# Shaping a nanobody against a bacterial effector binding domain protein

The target is an effector binding domain protein from Fimbriimonas ginsengisoli, annotated as a transcriptional regulator. Its site combines a helical face with neighbouring strands and loops.

Target sequence: MDLIERSTVRLGTIRRVGPYGSEISHLFERLGQIAGPAGLFAAPGVETMALYHDDPRTTATNELRSDAAVTVPAGVPMPDGLTEFTLPGGRYARYVHIGPYDGLGDAWKRFTSDWMPKSGHIARTNVPVVENYMNMPGSVPDDQLRTELYIPIE

Starting nanobody: QVQLVESGGGSVQPGESLRLSCQASGRIFAVMTMAWYRQAPGKQRELVARITISGITKYGDSAWGRFTISRDNTRNTVYLQMTSLNVEDTAVYYCNGIPVFYKKSDPSREYWGRGTQVTVSS

Here is the predicted structure of the unmutated complex.
Amino acid sequence: MDLIERSTVRLGTIRRVGPYGSEISHLFERLGQIAGPAGLFAAPGVETMALYHDDPRTTATNELRSDAAVTVPAGVPMPDGLTEFTLPGGRYARYVHIGPYDGLGDAWKRFTSDWMPKSGHIARTNVPVVENYMNMPGSVPDDQLRTELYIPIE
Amino acid sequence: QVQLVESGGGSVQPGESLRLSCQASGRIFAVMTMAWYRQAPGKQRELVARITISGITKYGDSAWGRFTISRDNTRNTVYLQMTSLNVEDTAVYYCNGIPVFYKKSDPSREYWGRGTQVTVSS
Repeated sequence: MDLIERSTVRLGTIRRVGPYGSEISHLFERLGQIAGPAGLFAAPGVETMALYHDDPRTTATNELRSDAAVTVPAGVPMPDGLTEFTLPGGRYARYVHIGPYDGLGDAWKRFTSDWMPKSGHIARTNVPVVENYMNMPGSVPDDQLRTELYIPIE
Repeated sequence: QVQLVESGGGSVQPGESLRLSCQASGRIFAVMTMAWYRQAPGKQRELVARITISGITKYGDSAWGRFTISRDNTRNTVYLQMTSLNVEDTAVYYCNGIPVFYKKSDPSREYWGRGTQVTVSS
């Protein structure tokens, strides 16, 4: 784990309300049906991420908000069906997960329950945590997948 | 949930060209890494070409310089343009797709088409 500074990024999003992890693959399917034909995945510097807006320890399971998201370059109109969201720039704690997506749940648990409480950093409210997919299945073996987890900090 | 259907195979003479197509049913094509594999009789299945959702390509040794993979996300279709075909290219060609947002609870990890025969005969 380390600290990073992120620039503000403009995102196109599709949201689901309900238990985290459930149906996220379906949410990215819907995103892809819009973003793919719109050319967003081919844009230089593209980032593809999941956003998790709510703390499941304090928010009811049926109220949890999660987004599938892709960057939309400045000056590009937001495609119909995507909601614009500005992911704030600033300081983030980063956990780098190398391996299959099946390990992401444990990675988040270590990051949030073990590392963050001992780190001395304060998580920002009203900014989502981020699951940023740095490479994709099919392009590398699953044991080389890189997923970066971000917690916004003060 | 996803079917991959290949077309465009057939018989040709050495030196000729063919274009293979693979159309995906369902809604996840744009979030799949797509590939073409082939298998000749008595040989192992081998990668011919692969293309990511962002258009990054990789070619197997046998295909490099002669074949081109491309994708059209508006038609949910991946193509393999084959040129300068020779008898060693005779094989069944298979379309392959891997969803990029796969999870452990999702049984769909990899999709294969039924294949299309390409025969190059002198």

Every structure and binding outcome here is a computational judgement of a predicted interface, with nothing measured. Residues are numbered sequentially along each chain, not by an antibody scheme. Substitutions are always made in the binder and compared with the current lead, initially the starting nanobody.

## Around the target's Pro137 loop

Would Thr33Ile + Ser54Phe + Ile98Thr + Pro99Thr count as affinity maturation? In CDR1, Thr33 hydrogen-bonds to the backbone of target Pro137 and rests on Gly138, while Ile98 in CDR3 lies against both. Binder Ser54 only grazes target Phe41 and Ala42, as Pro99 does target Pro137.

No, predicted affinity erodes, and no reliable pose emerges. Disturbing the hold on this loop is a plausible cause, but no single substitution can be blamed.

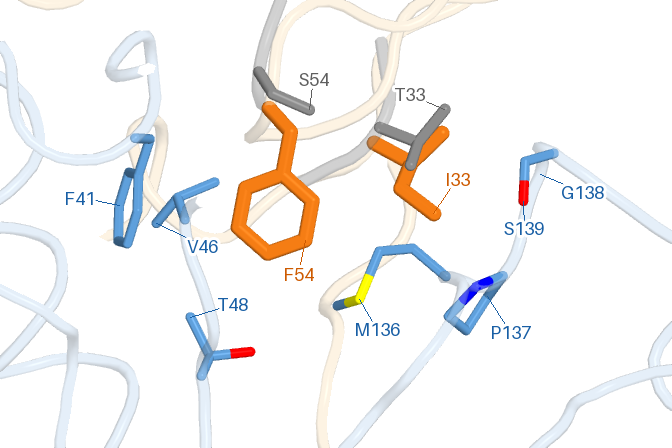
Thr33Ile and Ser54Phe are shown with old side chains in gray, new ones in orange, and target residues including Phe41 and Pro137 in blue. These views use one predicted model apiece and draw its polar contacts as dashes; the text goes by what most predictions agree on, which may be fewer bonds.

Is binding impaired by Thr33Trp alone, which replaces the hydroxyl-bearing residue bonded to target Pro137?

Yes, the prediction is severely impaired, with no dependable placement of the binder. A large indole probably cannot fit where threonine approaches the target's backbone.

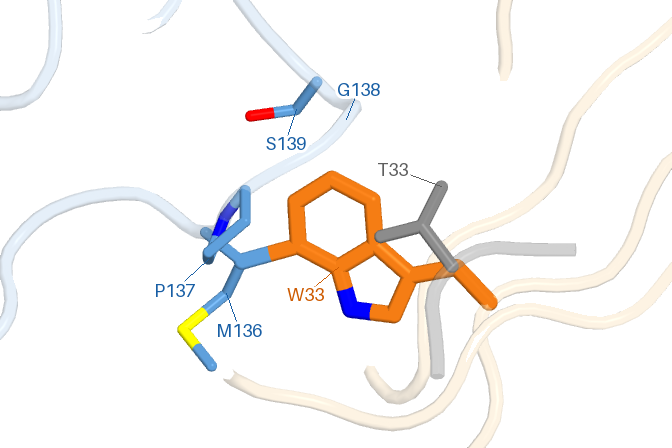
Thr33Trp appears beside target Met136, Pro137, Gly138 and Ser139.

Binder Val100 sits against target Met136 and Pro137, and its backbone hydrogen-bonds to target Tyr101. Briefly, what does Val100Tyr do to binding?

It impairs modelled binding and leaves the pose uncertain. The space beside the loop may be too tight for an aromatic ring.

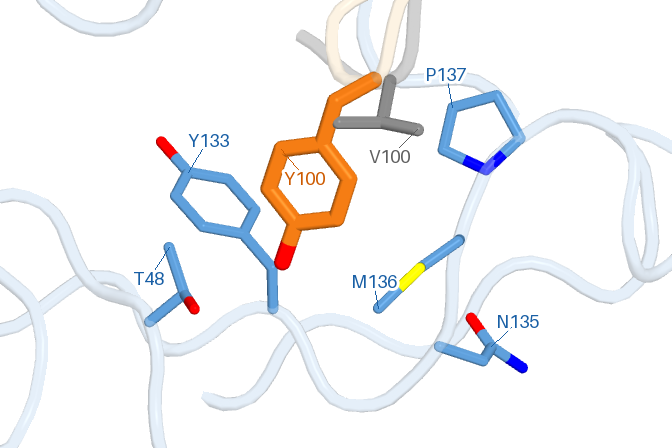
Val100Tyr is drawn with target Thr48, Tyr133, Met136 and Pro137.

## The helical face and its edges

Binder Ala30 touches target Gly32, Val31 meets target Glu29 and Phe41, and Ser54 skims target Phe41 and Ala42. Binder Phe101 nestles among target Phe28, Thr48, Tyr133 and Met136. So if we introduce Ala30Thr + Val31Thr + Ser54Lys + Phe101Leu, does binding go down?

Yes, predicted binding drops steeply, and no convincing complex results. Leucine may underfill the phenylalanine's pocket and threonine may suit the helical face poorly, though these effects are not separated.

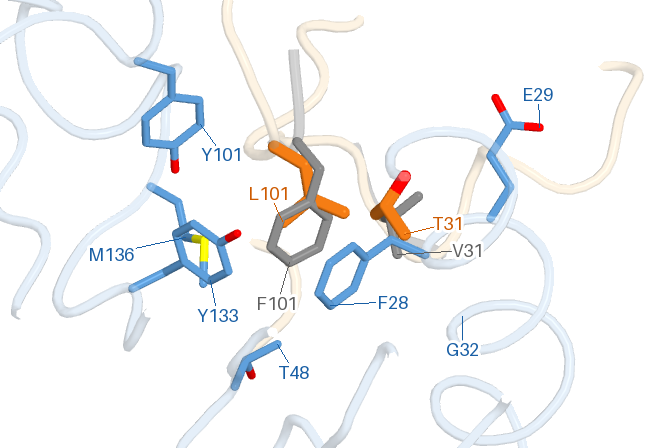
Phe101Leu and Val31Thr are laid onto the earlier pose, near target Phe28, Glu29 and Tyr133.

Binder Tyr102 makes only glancing contact with target Tyr101. What is the effect of Tyr102Arg?

Neutral, as computed, so the current lead stays. The arginine brushes target Tyr101, Pro137 and Asp142 without forming a salt bridge, apparently trading one loose contact for others.

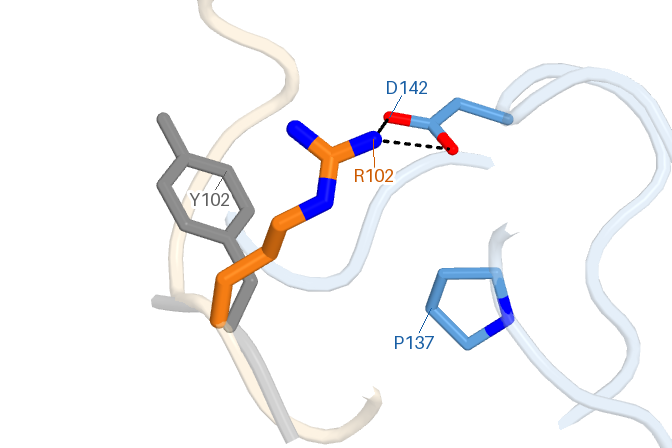
Tyr102Arg is shown with target Pro137 and Asp142.

Binder Arg27 leans on target Gln33 and hydrogen-bonds to it through its own backbone. Does Arg27Leu hurt or help?

Neither, in the prediction, and it is not kept. Leucine only skims target Glu29 and Gln33. Elsewhere, binder Ile53 reaches target Met136 and binder Lys103 forms a salt bridge with target Glu131, perhaps offsetting the loss.

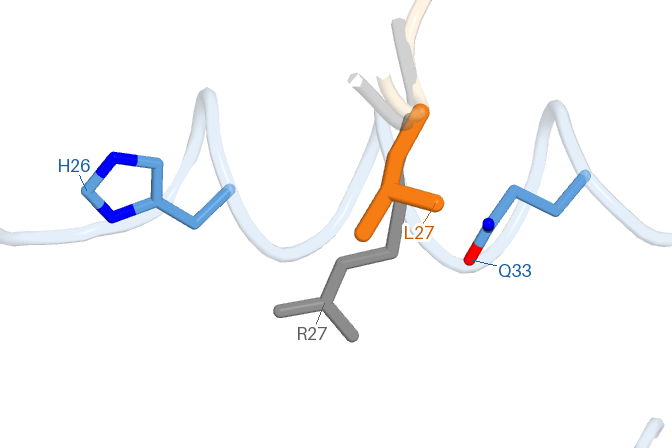
Arg27Leu appears near target His26 and Gln33.

In CDR3, Pro99 scarcely reaches target Pro137. Would Pro99His be an affinity-maturing change?

Yes, predicted affinity rises greatly, and this design becomes the current lead. Histidine lies against target Glu29 and hydrogen-bonds to it. Unlike proline, it can donate a hydrogen bond to a carboxylate, which probably helps anchor CDR3 to the helix.

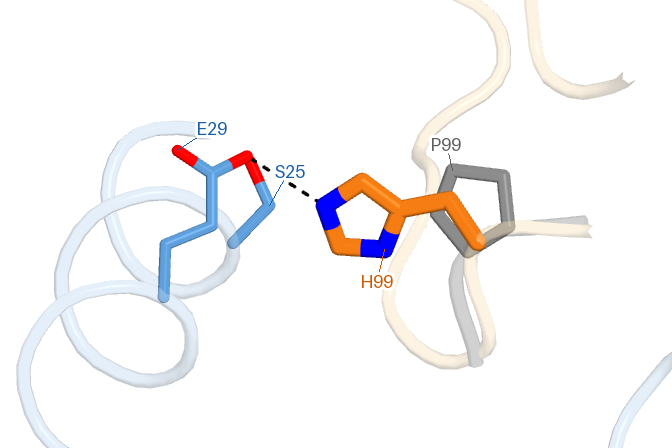
Pro99His is drawn with target Ser25 and Glu29.

Binder Asp106 has just a faint contact with target Ser25. Is binding impaired by Asp106Leu?

Not at all: modelled binding is enhanced, and Leu106 joins His99 in the current lead. The leucine merely grazes target Asp142, so its own contacts do not explain the gain, which may be indirect. Binder Ser54 now hydrogen-bonds to the backbone of target Phe41, and binder Lys103 meets target Tyr101 and pairs with Glu131, while binder Lys104 eases away from target Asp102.

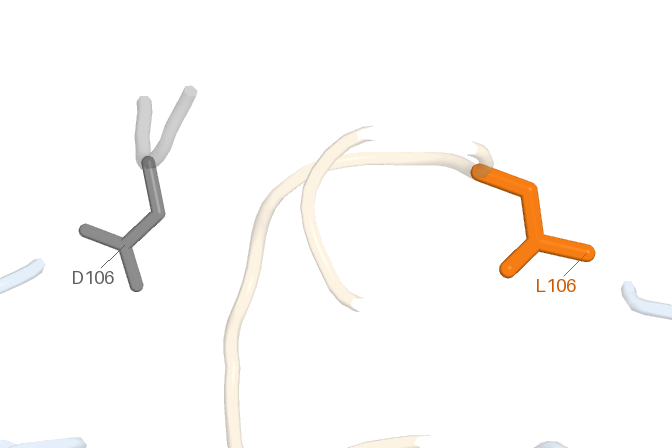
Asp106Leu is shown with the old binder laid onto the new pose and no target residue close enough to draw.

Binder His99 bonds to target Glu29, Tyr102 skims target Ser25 and Tyr101, and Lys104 grazes target Asp102. Binder Arg109 rests on target Pro137 and forms a salt bridge with Asp142. Briefly, what does His99Asn + Tyr102Arg + Lys104Arg + Arg109Tyr do to binding?

It sharply impairs predicted binding. Asn99 keeps the bond to target Glu29 but loses the packing, and Tyr109 loses the salt bridge. Binder Arg102 bonds to target His26 and pairs with Glu29, while Arg104 pairs with target Asp142. These new polar links seemingly cannot compensate, especially as binder Ala30, Val31 and Ile53 lose their respective contacts with target Gly32, Phe41 and Met136, although Val31 picks up Gly32.

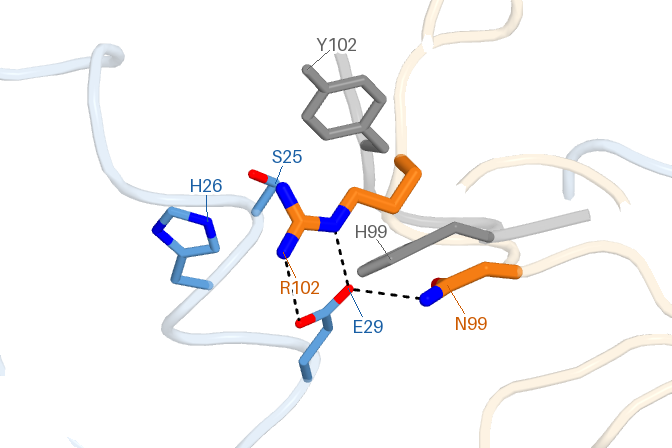
Tyr102Arg and His99Asn appear with target Ser25, His26 and Glu29.

## The Phe41 and Met136 patch and neighbouring CDR3 contacts

In CDR2, Ser54 hydrogen-bonds to the backbone of target Phe41. So if we introduce Ser54Phe alone, does binding go down?

No, computed binding holds steady, and the current lead is unchanged. The ring covers a largely nonpolar patch of target Phe41, Val46, Thr48 and Met136. Losses in CDR3 may cancel that benefit: Val100 gives up its bond to target Tyr101 and its packing against Pro137, and binder Phe101 leaves target Met136.

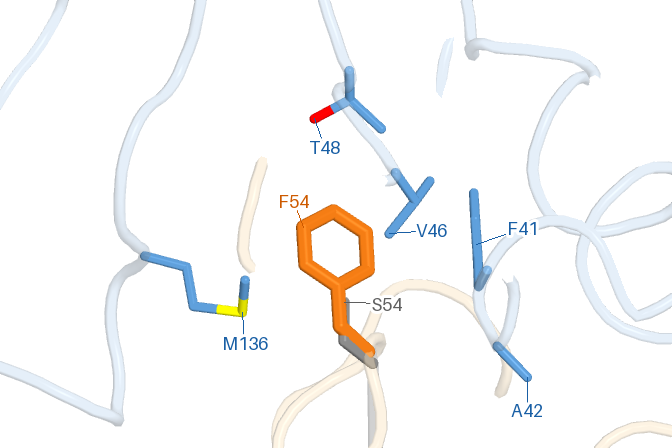
Ser54Phe is shown among target Phe41, Val46, Thr48 and Met136.

Binder Ile53 presses against target Phe41 and Met136, and Tyr102 skims target Ser25 and Tyr101. Binder Ile98 and Arg109 both touch target Pro137, with the arginine also paired to Asp142. What is the effect of Ile53Met + Ile98Leu + Tyr102Arg + Arg109Met?

Negative, and strongly so in the prediction, which yields no trustworthy pose. Methionine cannot keep the salt bridge, and reshaping both isoleucines may spoil their fit, but the individual costs are unknown.

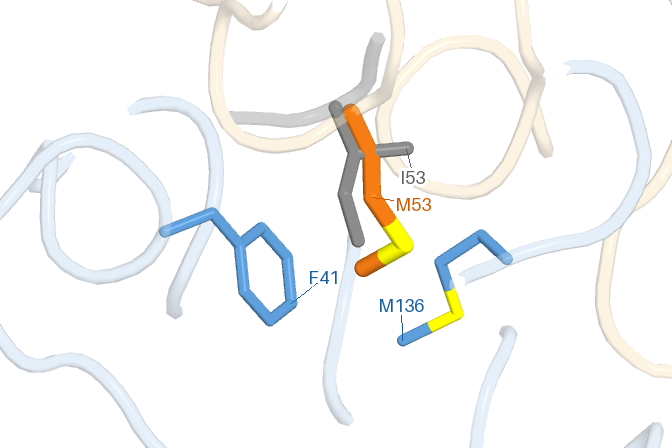
Ile53Met is drawn beside target Phe41 and Met136.

Binder His99 both packs against and hydrogen-bonds to target Glu29. Does the reversion His99Pro hurt or help?

It hurts predicted binding badly, and the binder has no clear placement. This lone substitution mirrors the earlier gain, suggesting that histidine's contact, or freedom from proline's rigid backbone, still matters with Leu106 present.

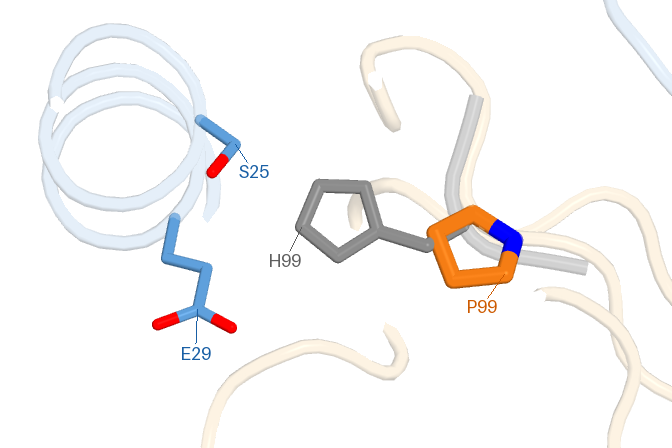
His99Pro appears with target Ser25 and Glu29.

Would Ser54Phe + Ile56Gly + Val100Ala + Tyr102Arg mature affinity? Binder Ser54 bonds to the backbone of target Phe41, Ile56 has no lasting target contact, and Tyr102 brushes target Ser25 and Tyr101. Binder Val100 touches target Met136 and Pro137 and bonds to Tyr101.

Yes, predicted affinity improves, and all four substitutions enter the current lead. Phe54 again covers the nonpolar patch, but now Ala100 keeps the backbone bond to target Tyr101 and the contact with Met136. Binder Arg102 and His99 settle against target Ser25, Gly56 stays out of contact, and binder Lys103 trades its links to target Glu131 and Tyr133 for contact with Asp102.

Ser54Phe and Tyr102Arg are each neutral when tried alone, so the substitutions may cooperate, perhaps with alanine making room. None can be credited individually.

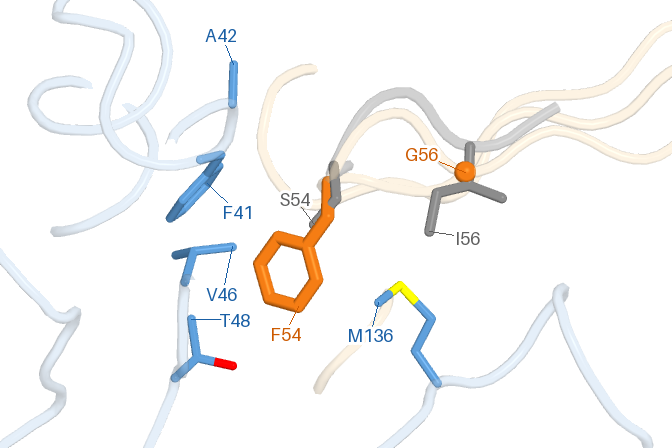
Ser54Phe and Ile56Gly are shown with target Phe41, Val46, Thr48 and Met136.

Binder Ile53 now touches target Phe41 and Met136, and His99 spans target Ser25 and Glu29. Binder Ala100 meets target Tyr101 and Met136, while Arg109 holds target Pro137 and Asp142. Is binding impaired by Ile53Leu + His99Phe + Ala100Leu + Arg109Ser?

Yes, modelled binding is heavily impaired, and the pose is unresolved. Phenylalanine cannot supply histidine's hydrogen bond, serine cannot form a salt bridge, and Leu100 may crowd the loop. Any of these could contribute.

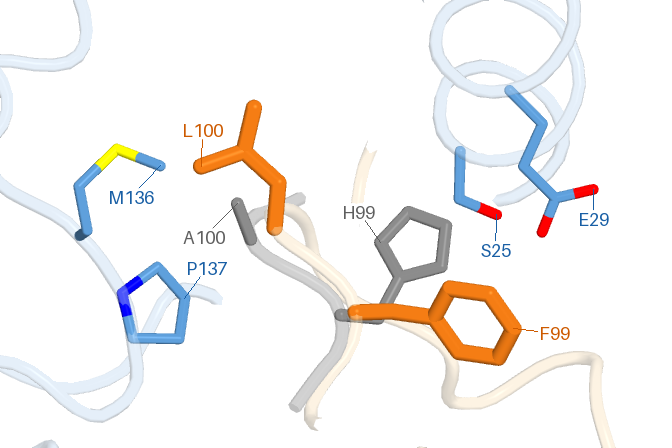
Ala100Leu and His99Phe are drawn with target Ser25, Glu29, Met136 and Pro137.

Binder Phe54 covers the nonpolar patch, and Ala100 meets target Tyr101 and Met136. Binder Ser105 and the backbone of Lys104 both hydrogen-bond to target Asp102, with the lysine also touching target Asp142. Briefly, what does Phe54Asn + Ala100Gly + Lys104Asp + Ser105Val do to binding?

It greatly impairs computed binding, leaving no credible pose. Possible causes include lost packing, a floppier CDR3, the missing serine hydroxyl and a negative charge placed near two target aspartates.

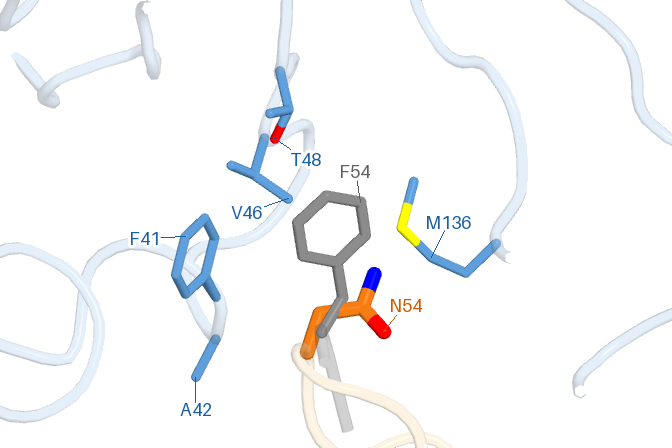
Phe54Asn appears among target Phe41, Val46, Thr48 and Met136.

Binder Phe54 lies against target Phe41, Val46, Thr48 and Met136. So if we introduce Phe54Arg, does binding go down?

No, it is predicted to hold steady, and the current lead keeps phenylalanine. Arginine rests on target Val46 and hydrogen-bonds to Thr48 and to the backbones of Tyr133 and Met134. These polar contacts apparently make up for the lost aromatic packing.

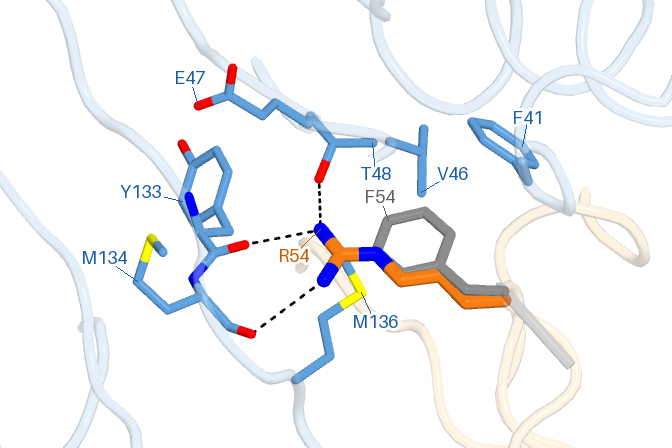
Phe54Arg is shown with target Phe41, Val46, Thr48, Tyr133 and Met134.

## The interface as a whole

The best design carries Ser54Phe + Ile56Gly + Pro99His + Val100Ala + Tyr102Arg + Asp106Leu. It is predicted to bind far better than the starting nanobody, with a confidently modelled interface.

Final sequence: QVQLVESGGGSVQPGESLRLSCQASGRIFAVMTMAWYRQAPGKQRELVARITIFGGTKYGDSAWGRFTISRDNTRNTVYLQMTSLNVEDTAVYYCNGIHAFRKKSLPSREYWGRGTQVTVSS

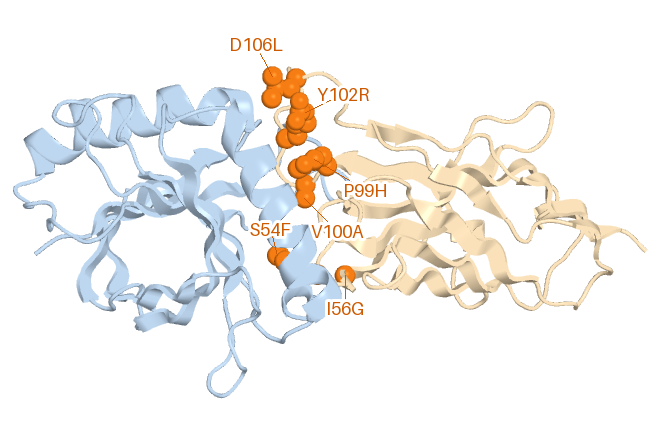
The final complex shows the target in pale blue and the binder in pale orange, with side chains that differ from the start as orange spheres.

The predictions most clearly favor histidine at binder position 99, where it both packs against and hydrogen-bonds to target Glu29. Along the target's Pro137 loop, they favor small, polar Thr33 and a compact alanine or valine at 100. Leucine is preferred to aspartate at 106, for unclear reasons. Position 54 accepts either an aromatic ring on the nonpolar patch or an arginine reaching nearby polar groups.

The favored designs also retain binder Val31 and Ile53 against target Phe41, Ile98 on target Pro137, aromatic Phe101 between target Phe28 and Tyr133, Lys104 and Ser105 near target Asp102, and positive Arg109 paired with target Asp142. Support for these is less direct, since they change only in groups.

The predictions argue against proline at 99, bulky aromatics at 33 or 100, and replacing several established contacts at once, even when new salt bridges appear in return.